# Mutations in a minibinder against SsrA-binding protein

The target was SsrA-binding protein from Candidatus Berkelbacteria.

Target sequence: MKSVASNKKAFFDYKILDDLEAGLVLTGPEIKAIRAKQVNITGSYVKPFADESGNNELWWVGSHFAIDGDESRSKKLLLNKIEIERLVGKLTGKGLTILPLELYLSRGRAKLKIGLGSRKNQADKREELRRRDIDRDIDRQVTDRRAPTERGQASR

Starting binder sequence: MLEELKGFSDDALDVLLILAALALEPRATVADVLDAVDYYIEENEDGDPEIVRAAQIIRDLVEAGSAEARRVLRRIYDFAMNELFRRRRRRR

The two are predicted to dock like this:
Amino acid sequence: MKSVASNKKAFFDYKILDDLEAGLVLTGPEIKAIRAKQVNITGSYVKPFADESGNNELWWVGSHFAIDGDESRSKKLLLNKIEIERLVGKLTGKGLTILPLELYLSRGRAKLKIGLGSRKNQADKREELRRRDIDRDIDRQVTDRRAPTERGQASR
Amino acid sequence: MLEELKGFSDDALDVLLILAALALEPRATVADVLDAVDYYIEENEDGDPEIVRAAQIIRDLVEAGSAEARRVLRRIYDFAMNELFRRRRRRR
């Protein structure tokens, strides 16, 4: 296991209640960027989005990979359905969020440690506005896979 | 095919899962997938032959490009995801 990047701000701002390892789907250029440690995960986040069948997916948003192309491509996390349901269930009614904590190489493959975090008595509303714009882009990506659906009761 | 996959190492199943997931991404091109396939073959040609075999399975399905191949990719994705999860729980 070889650490590539750590989200030190997350550990400063949040109490981490639970964590787990997620797989990552990366392009060739992104794999090369990870091996060169030319990535930044600070300020990125993880959000659930429903596919057309209503099954939740977790997406990693706002990372930066130094590549030619889309440096901030949102990335679907590879987690078992049971793991996703457990995390999403804990978000409801608890004021918790899912955070990317550490990006690392494990046996030649990129992995992301994610964690369930409770904010340490801080009210930073400005970051919420930035996340809204990126979340709209992910909804478009998920919808682009097939015909339009009523995913998550989003207004369309 | 699933009987062959049950014999794969955790490393080979992980590569299989990653490549199947990439192949199923709506915005990934065939070239994107084949580049990733080539990466794992080249990195493992002197190492784990099951990783090379996993990458070759995905290449053949992507090159076939049929609706049937896409259904097989989905089954591979589901199997690898569930099997890795099951194996992780048994070690703990």

All structures and outcomes below were computed, and none was measured in an experiment.

## Asp11Arg and Tyr40Lys

Predicted affinity after Asp11Arg and Tyr40Lys stood far below that of the starting design, the first incumbent. Binder Asp11 had formed salt bridges with target Arg107 and Arg109, and binder Tyr40 had rested against the latter. The mutant could not be placed reliably, plausibly because its new positive charges repelled these arginines.

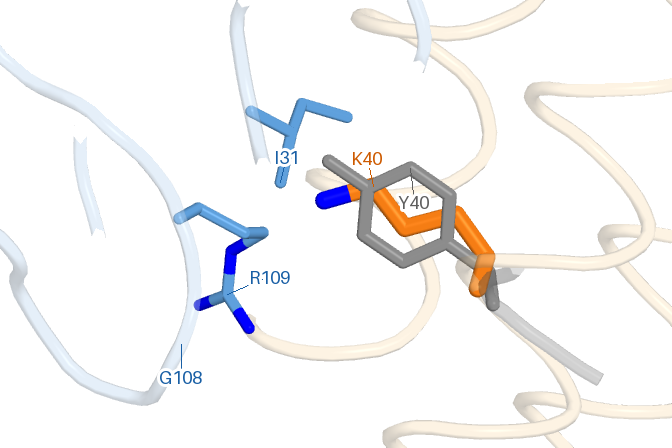
Tyr40Lys overlaid on the earlier pose, with the old side chain gray, the new one orange, and target Ile31, Gly108 and Arg109 blue. Only one of the repeated predictions is pictured each time, with dashes for its possible hydrogen bonds; the discussion ignores those that don't recur across predictions.

## Asp14Glu and Ala21Gln

With Asp14Glu and Ala21Gln on the binder, modelled affinity decreased relative to the incumbent. The longer Glu14 still paired with target Arg109 and Lys111, while binder residue 21 traded target Leu78 for Val25. Farther away, binder Phe85 and Arg88 lost hold of target Glu83.

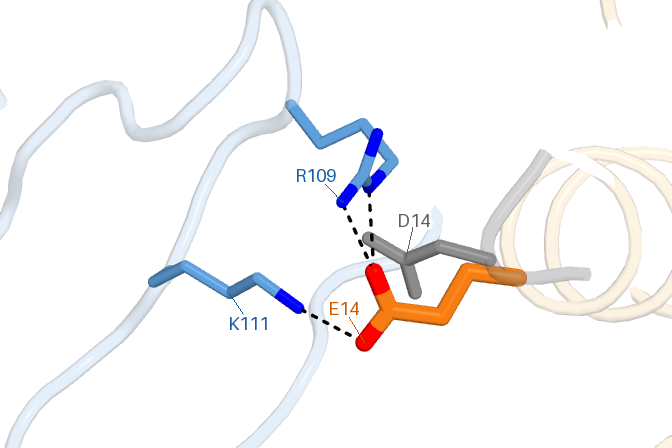
Asp14Glu beside target Arg109 and Lys111.

## Tyr39Ile and Phe85Tyr

Tyr39Ile and Phe85Tyr gave a binder predicted to be better, and it became the incumbent. In binder helix 3, Tyr39 had touched target Ile31 and hydrogen-bonded to Arg35. Isoleucine instead nestled against target Gly28, Ile31 and Lys32, suggesting that a compact hydrophobic group suited this patch. Binder Tyr85 kept phenylalanine's contacts with target Asn80, Ile82 and Glu83.

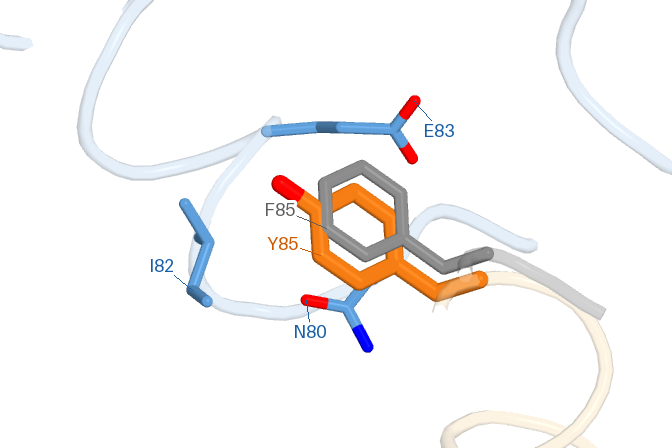
Phe85Tyr beside target Asn80, Ile82 and Glu83.

## Asp14Glu and Glu25Lys

Computed affinity after Asp14Glu and Glu25Lys fell far below the incumbent's. Binder residue 14 kept its partners, but loop residue 25 exchanged a salt bridge with target Arg73 for a probably repulsive pairing of positive charges. Binder Ala21 and Tyr77 also left target Leu78.

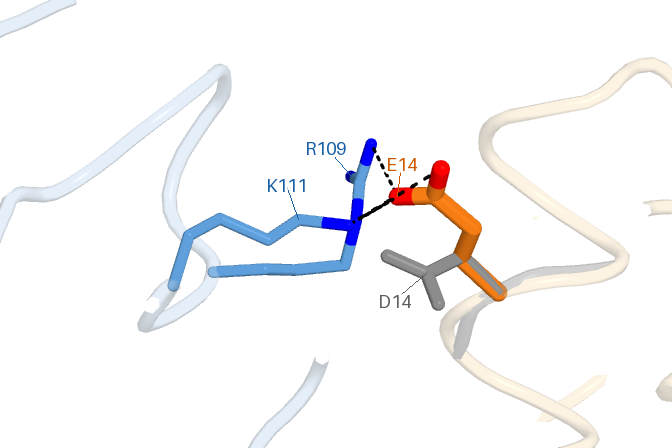
Asp14Glu near target Arg109 and Lys111, with the old binder overlaid on the new pose.

## Asp14Glu and Ile39Tyr

In the mutant carrying Asp14Glu and Ile39Tyr, predicted affinity decreased sharply. The restored tyrosine regained its hydrogen bond to target Arg35 but gave up Gly28 and Lys32, apparently a poor trade. Binder Glu14 preserved its salt bridges, though it may have shared the blame.

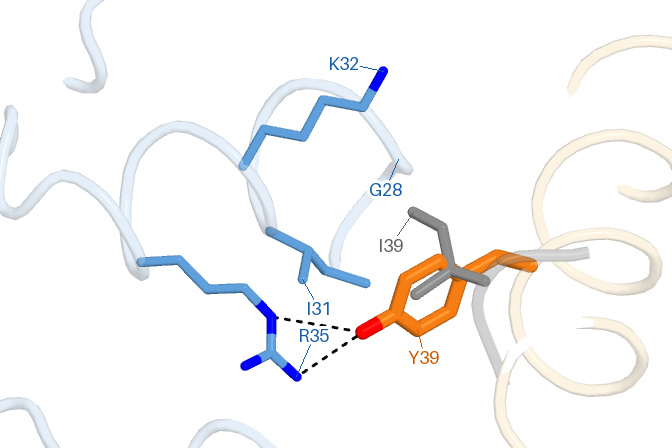
Ile39Tyr among target Gly28, Ile31, Lys32 and Arg35.

## Tyr85His and Arg88Gln

Tyr85His and Arg88Gln were expected to make a poorer binder than the incumbent. In binder helix 5, the smaller His85 hydrogen-bonded to target Asn80 but no longer reached Ile82 or Glu83. Neutral glutamine could not replace the salt bridge from binder Arg88 to target Glu83.

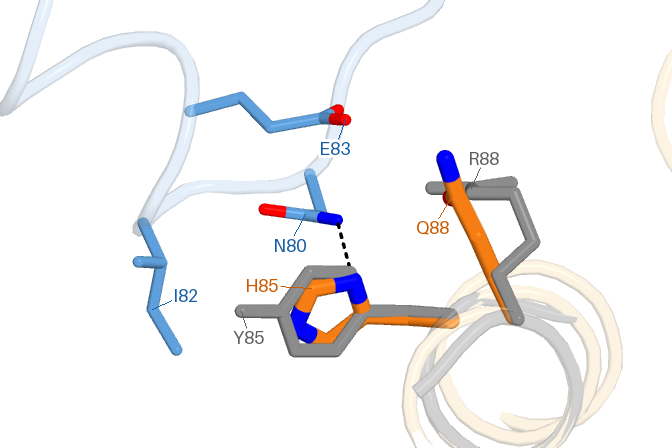
Tyr85His and Arg88Gln near target Asn80, Ile82 and Glu83, with the old binder overlaid on the new pose.

## Asp11Val and Glu43Ile

Modelled affinity after Asp11Val and Glu43Ile stood about level with that of the incumbent, which was retained. Binder Val11 lay against target Arg107 and Arg109, and binder Ile43 against target Arg35 and Gly108. Nonpolar contact with the arginines may have offset the salt bridges that the acids had made.

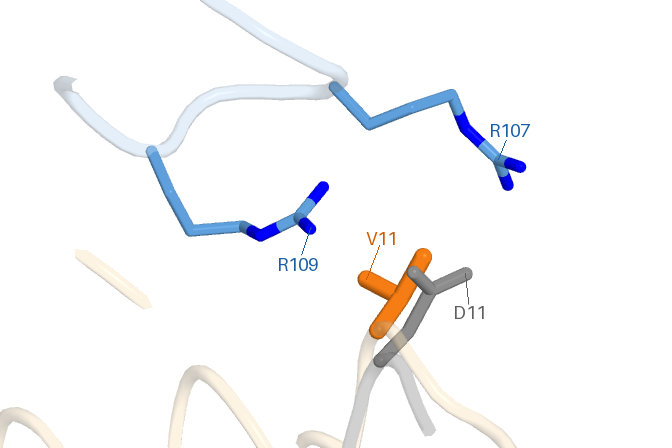
Asp11Val beside target Arg107 and Arg109.

## Tyr85Phe and Arg90Ala

With Tyr85Phe and Arg90Ala, computed affinity roughly matched the incumbent's, and neither was kept. Either ring at binder position 85 covered the same target residues, and position 90 made no lasting contact. The hydroxyl thus seemed dispensable, pointing to Tyr39Ile as the source of the earlier gain.

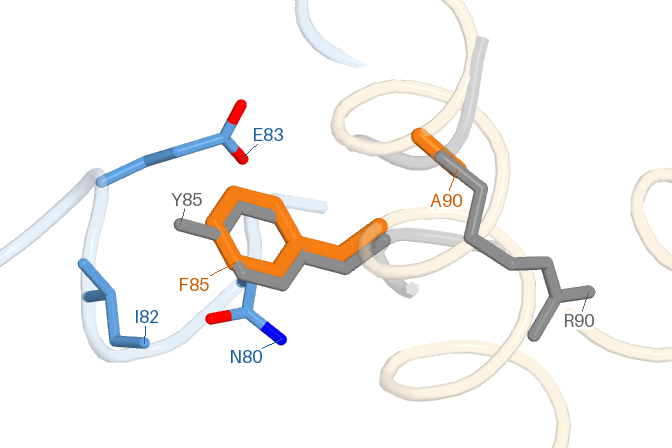
Tyr85Phe and Arg90Ala with target Asn80, Ile82 and Glu83.

## Ala36Gly and Glu43Arg

Ala36Gly and Glu43Arg were predicted to make a far poorer binder, with no dependable binding pose. Binder Glu43 had paired with target Arg35, which an arginine would probably repel. Binder Ala36 had only grazed the target, but glycine may have loosened its helix.

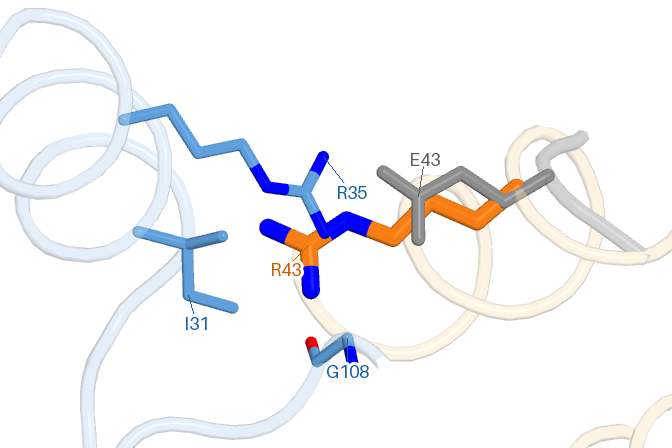
Glu43Arg overlaid on the earlier pose, near target Ile31, Arg35 and Gly108.

## Asp38Glu and Ile39Val

Expected affinity after Asp38Glu and Ile39Val was about level, so the incumbent stayed. Binder residue 38 had no steady partner on the target. Valine, branched and hydrophobic like isoleucine, lost target Gly28 but held Ile31 and Lys32, which seemed sufficient.

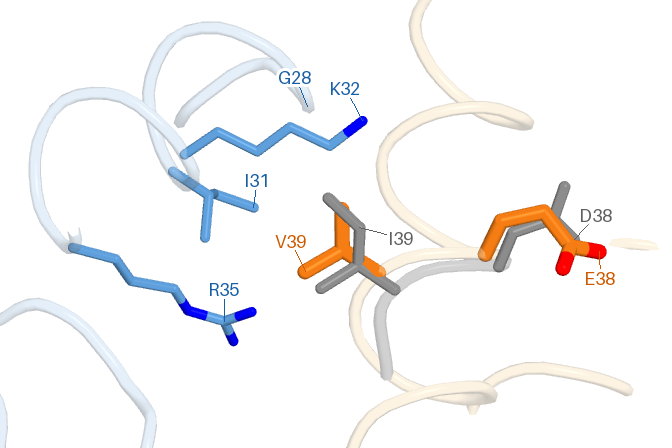
Ile39Val and Asp38Glu with target Gly28, Ile31, Lys32 and Arg35.

## Asp32His and Glu43Ser

The mutant with Asp32His and Glu43Ser roughly matched the incumbent in predicted affinity and was set aside. Binder residue 32 left target Thr27 and merely brushed Gly28. Binder Ser43 hydrogen-bonded to target Arg35, again suggesting that a salt bridge there was optional.

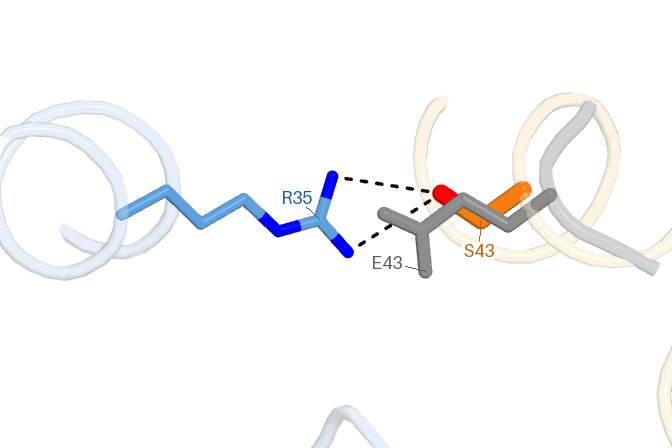
Glu43Ser beside target Arg35.

## Val15Pro and Ala36Pro

Val15Pro and Ala36Pro yielded a binder modelled as much poorer than the incumbent. Both prolines touched the target, but proline lacks the backbone hydrogen that a helix needs and may have distorted binder helices 2 and 3. Other binder residues lost packing against target Thr27, Leu78 and Arg109.

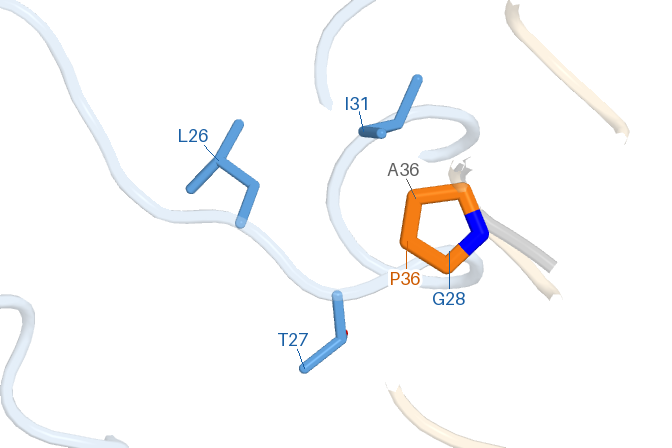
Ala36Pro among target Leu26, Thr27, Gly28 and Ile31.

## Asp11Trp and Tyr85Asn

Predicted affinity after Asp11Trp and Tyr85Asn stood far below the incumbent's. Tryptophan lay against target Arg107 and Arg109 without balancing their charge. Asparagine, like histidine before it, bonded to target Asn80 but abandoned Ile82 and Glu83, and binder Asn82 lost its own hydrogen bond to target Asn80.

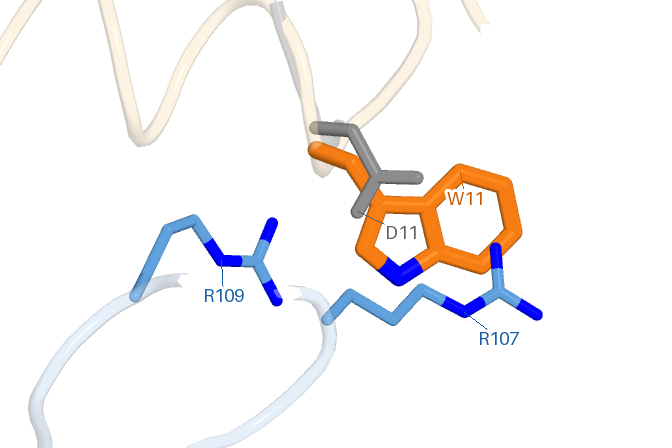
Asp11Trp beside target Arg107 and Arg109.

## Ile18Gln and Met81Ile

With Ile18Gln and Met81Ile on the binder, computed affinity increased, and this mutant became the incumbent. Binder Ile18 had touched target Arg109, whereas the longer glutamine also reached target Leu78. Binder Ile81 kept methionine's contacts with target Leu78, Leu79 and Asn80. Either the added reach or the less flexible isoleucine could have helped.

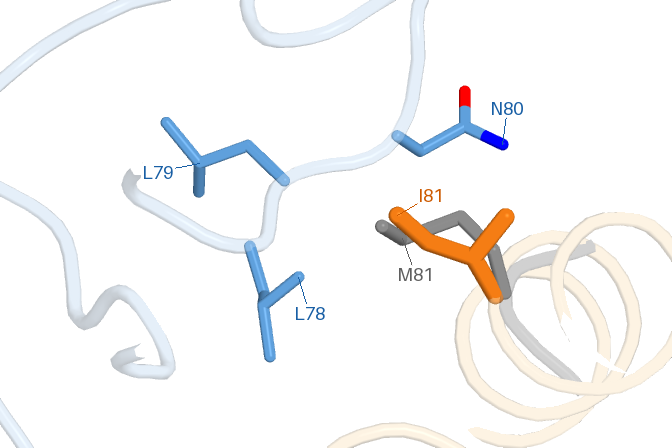
Met81Ile near target Leu78, Leu79 and Asn80, with the old binder overlaid on the new pose.

## Asp14Glu and Ile39Asp

Asp14Glu and Ile39Asp were expected to give a far poorer binder than the new incumbent. The mutant sat differently, with binder Glu14 holding target Lys111 but losing Arg109. Binder Asp39 gained a salt bridge to target Arg35, apparently no substitute for isoleucine's hydrophobic packing.

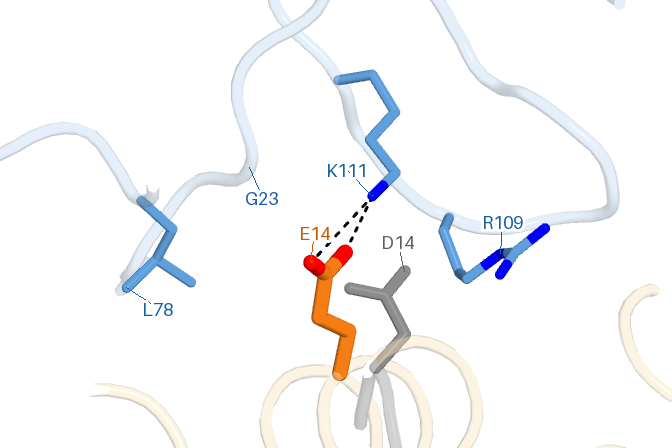
Asp14Glu with target Gly23, Leu78, Arg109 and Lys111.

## Leu17Phe and Ala36His

Modelled affinity after Leu17Phe and Ala36His dropped far below the incumbent's. Binder residue 17 stayed on target Leu78, and the histidine hydrogen-bonded to the backbone of target Leu26. However, binder Val15, Tyr40 and Ile81 each lost some packing, suggesting that the bulkier rings crowded the interface.

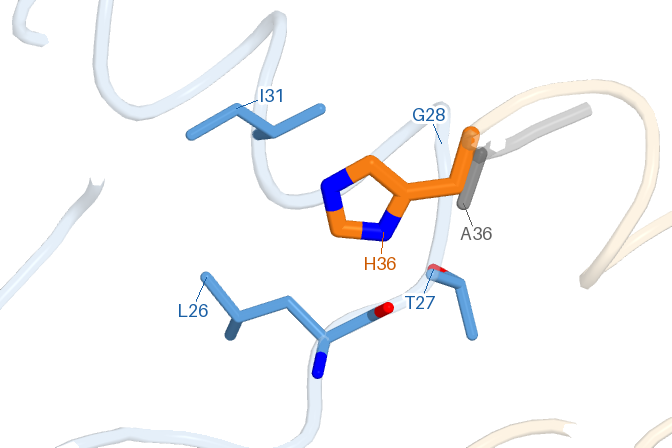
Ala36His among target Leu26, Thr27, Gly28 and Ile31.

## Asp11Leu and Gln18Phe

With Asp11Leu and Gln18Phe, predicted affinity decreased steeply. Binder Leu11 forfeited aspartate's salt bridges and touched only target Arg107. Binder residue 18 left target Leu78 and Arg109 for Val25, Leu26 and Ile31, and the binder shifted, perhaps to accommodate the ring.

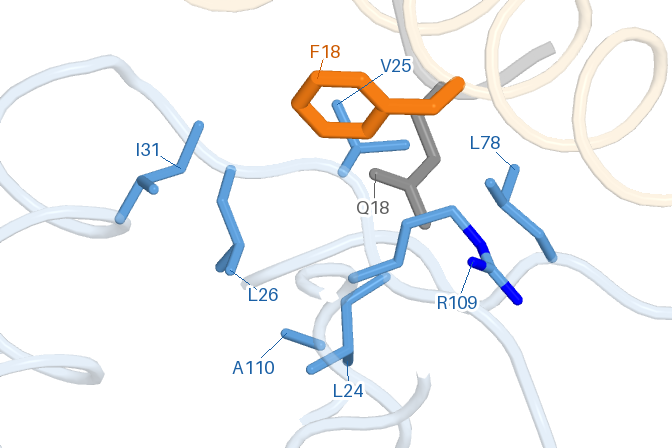
Gln18Phe with target residues including Val25, Leu26, Ile31, Leu78 and Arg109.

## Asp11Glu and Ala28Tyr

Asp11Glu and Ala28Tyr were predicted to make a poorer binder than the incumbent. Glutamate kept the salt bridge to target Arg107 but not to Arg109. Binder loop residue 28, previously without a steady partner, now reached target Thr27 and hydrogen-bonded to Arg73. The binder shifted and lost packing elsewhere, which may have outweighed these additions.

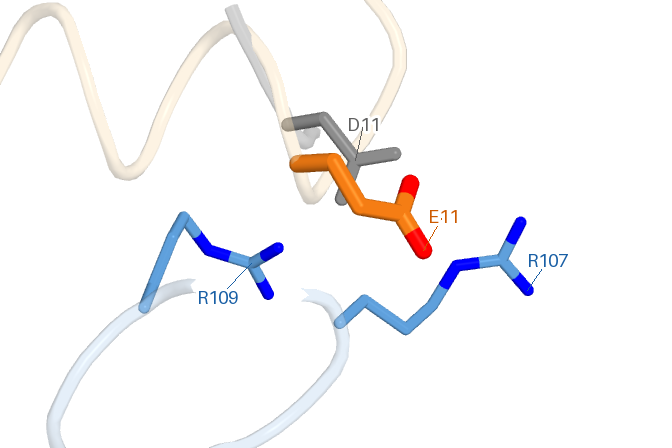
Asp11Glu beside target Arg107 and Arg109.

## Tyr39Ile, Phe85Tyr, Ile18Gln and Met81Ile together

The best design carried these four mutations, had a confidently modelled interface and was predicted to bind better than the start.

Final binder sequence: MLEELKGFSDDALDVLLQLAALALEPRATVADVLDAVDIYIEENEDGDPEIVRAAQIIRDLVEAGSAEARRVLRRIYDFAINELYRRRRRRR

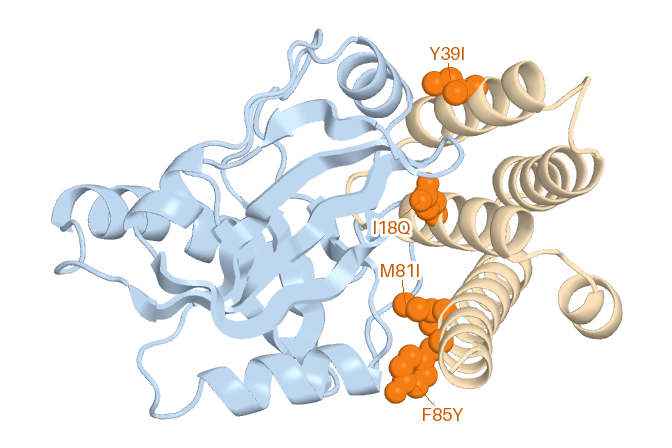
The whole final complex, with the target pale blue, the binder pale orange and the side chains changed from the start as orange spheres.

## What the predictions favored

Because mutations came in pairs, preferences at single positions remained inferences. Facing target Arg107, Arg109 and Lys111, the predictions favored aspartates at binder positions 11 and 14, with Tyr40 packing alongside. Valine was tolerated at 11, whereas every mutant with Glu14 fared worse. Around target Leu78, the best binder placed Leu17, Gln18, Ala21, Tyr77 and Ile81.

Against target Ile31 and Lys32, the predictions favored a branched hydrophobic residue, isoleucine or valine, at binder position 39. Across target Asn80, Ile82 and Glu83, they favored tyrosine or phenylalanine at binder position 85, supported by binder Arg88. Binder position 43 accepted glutamate, isoleucine or serine.

The changes to avoid appeared to be positive charges near target arginines (binder positions 11, 25, 40 and 43), proline or glycine within the contacting helices, bulky rings at binder positions 18 and 36, and smaller polar replacements at 39 and 85.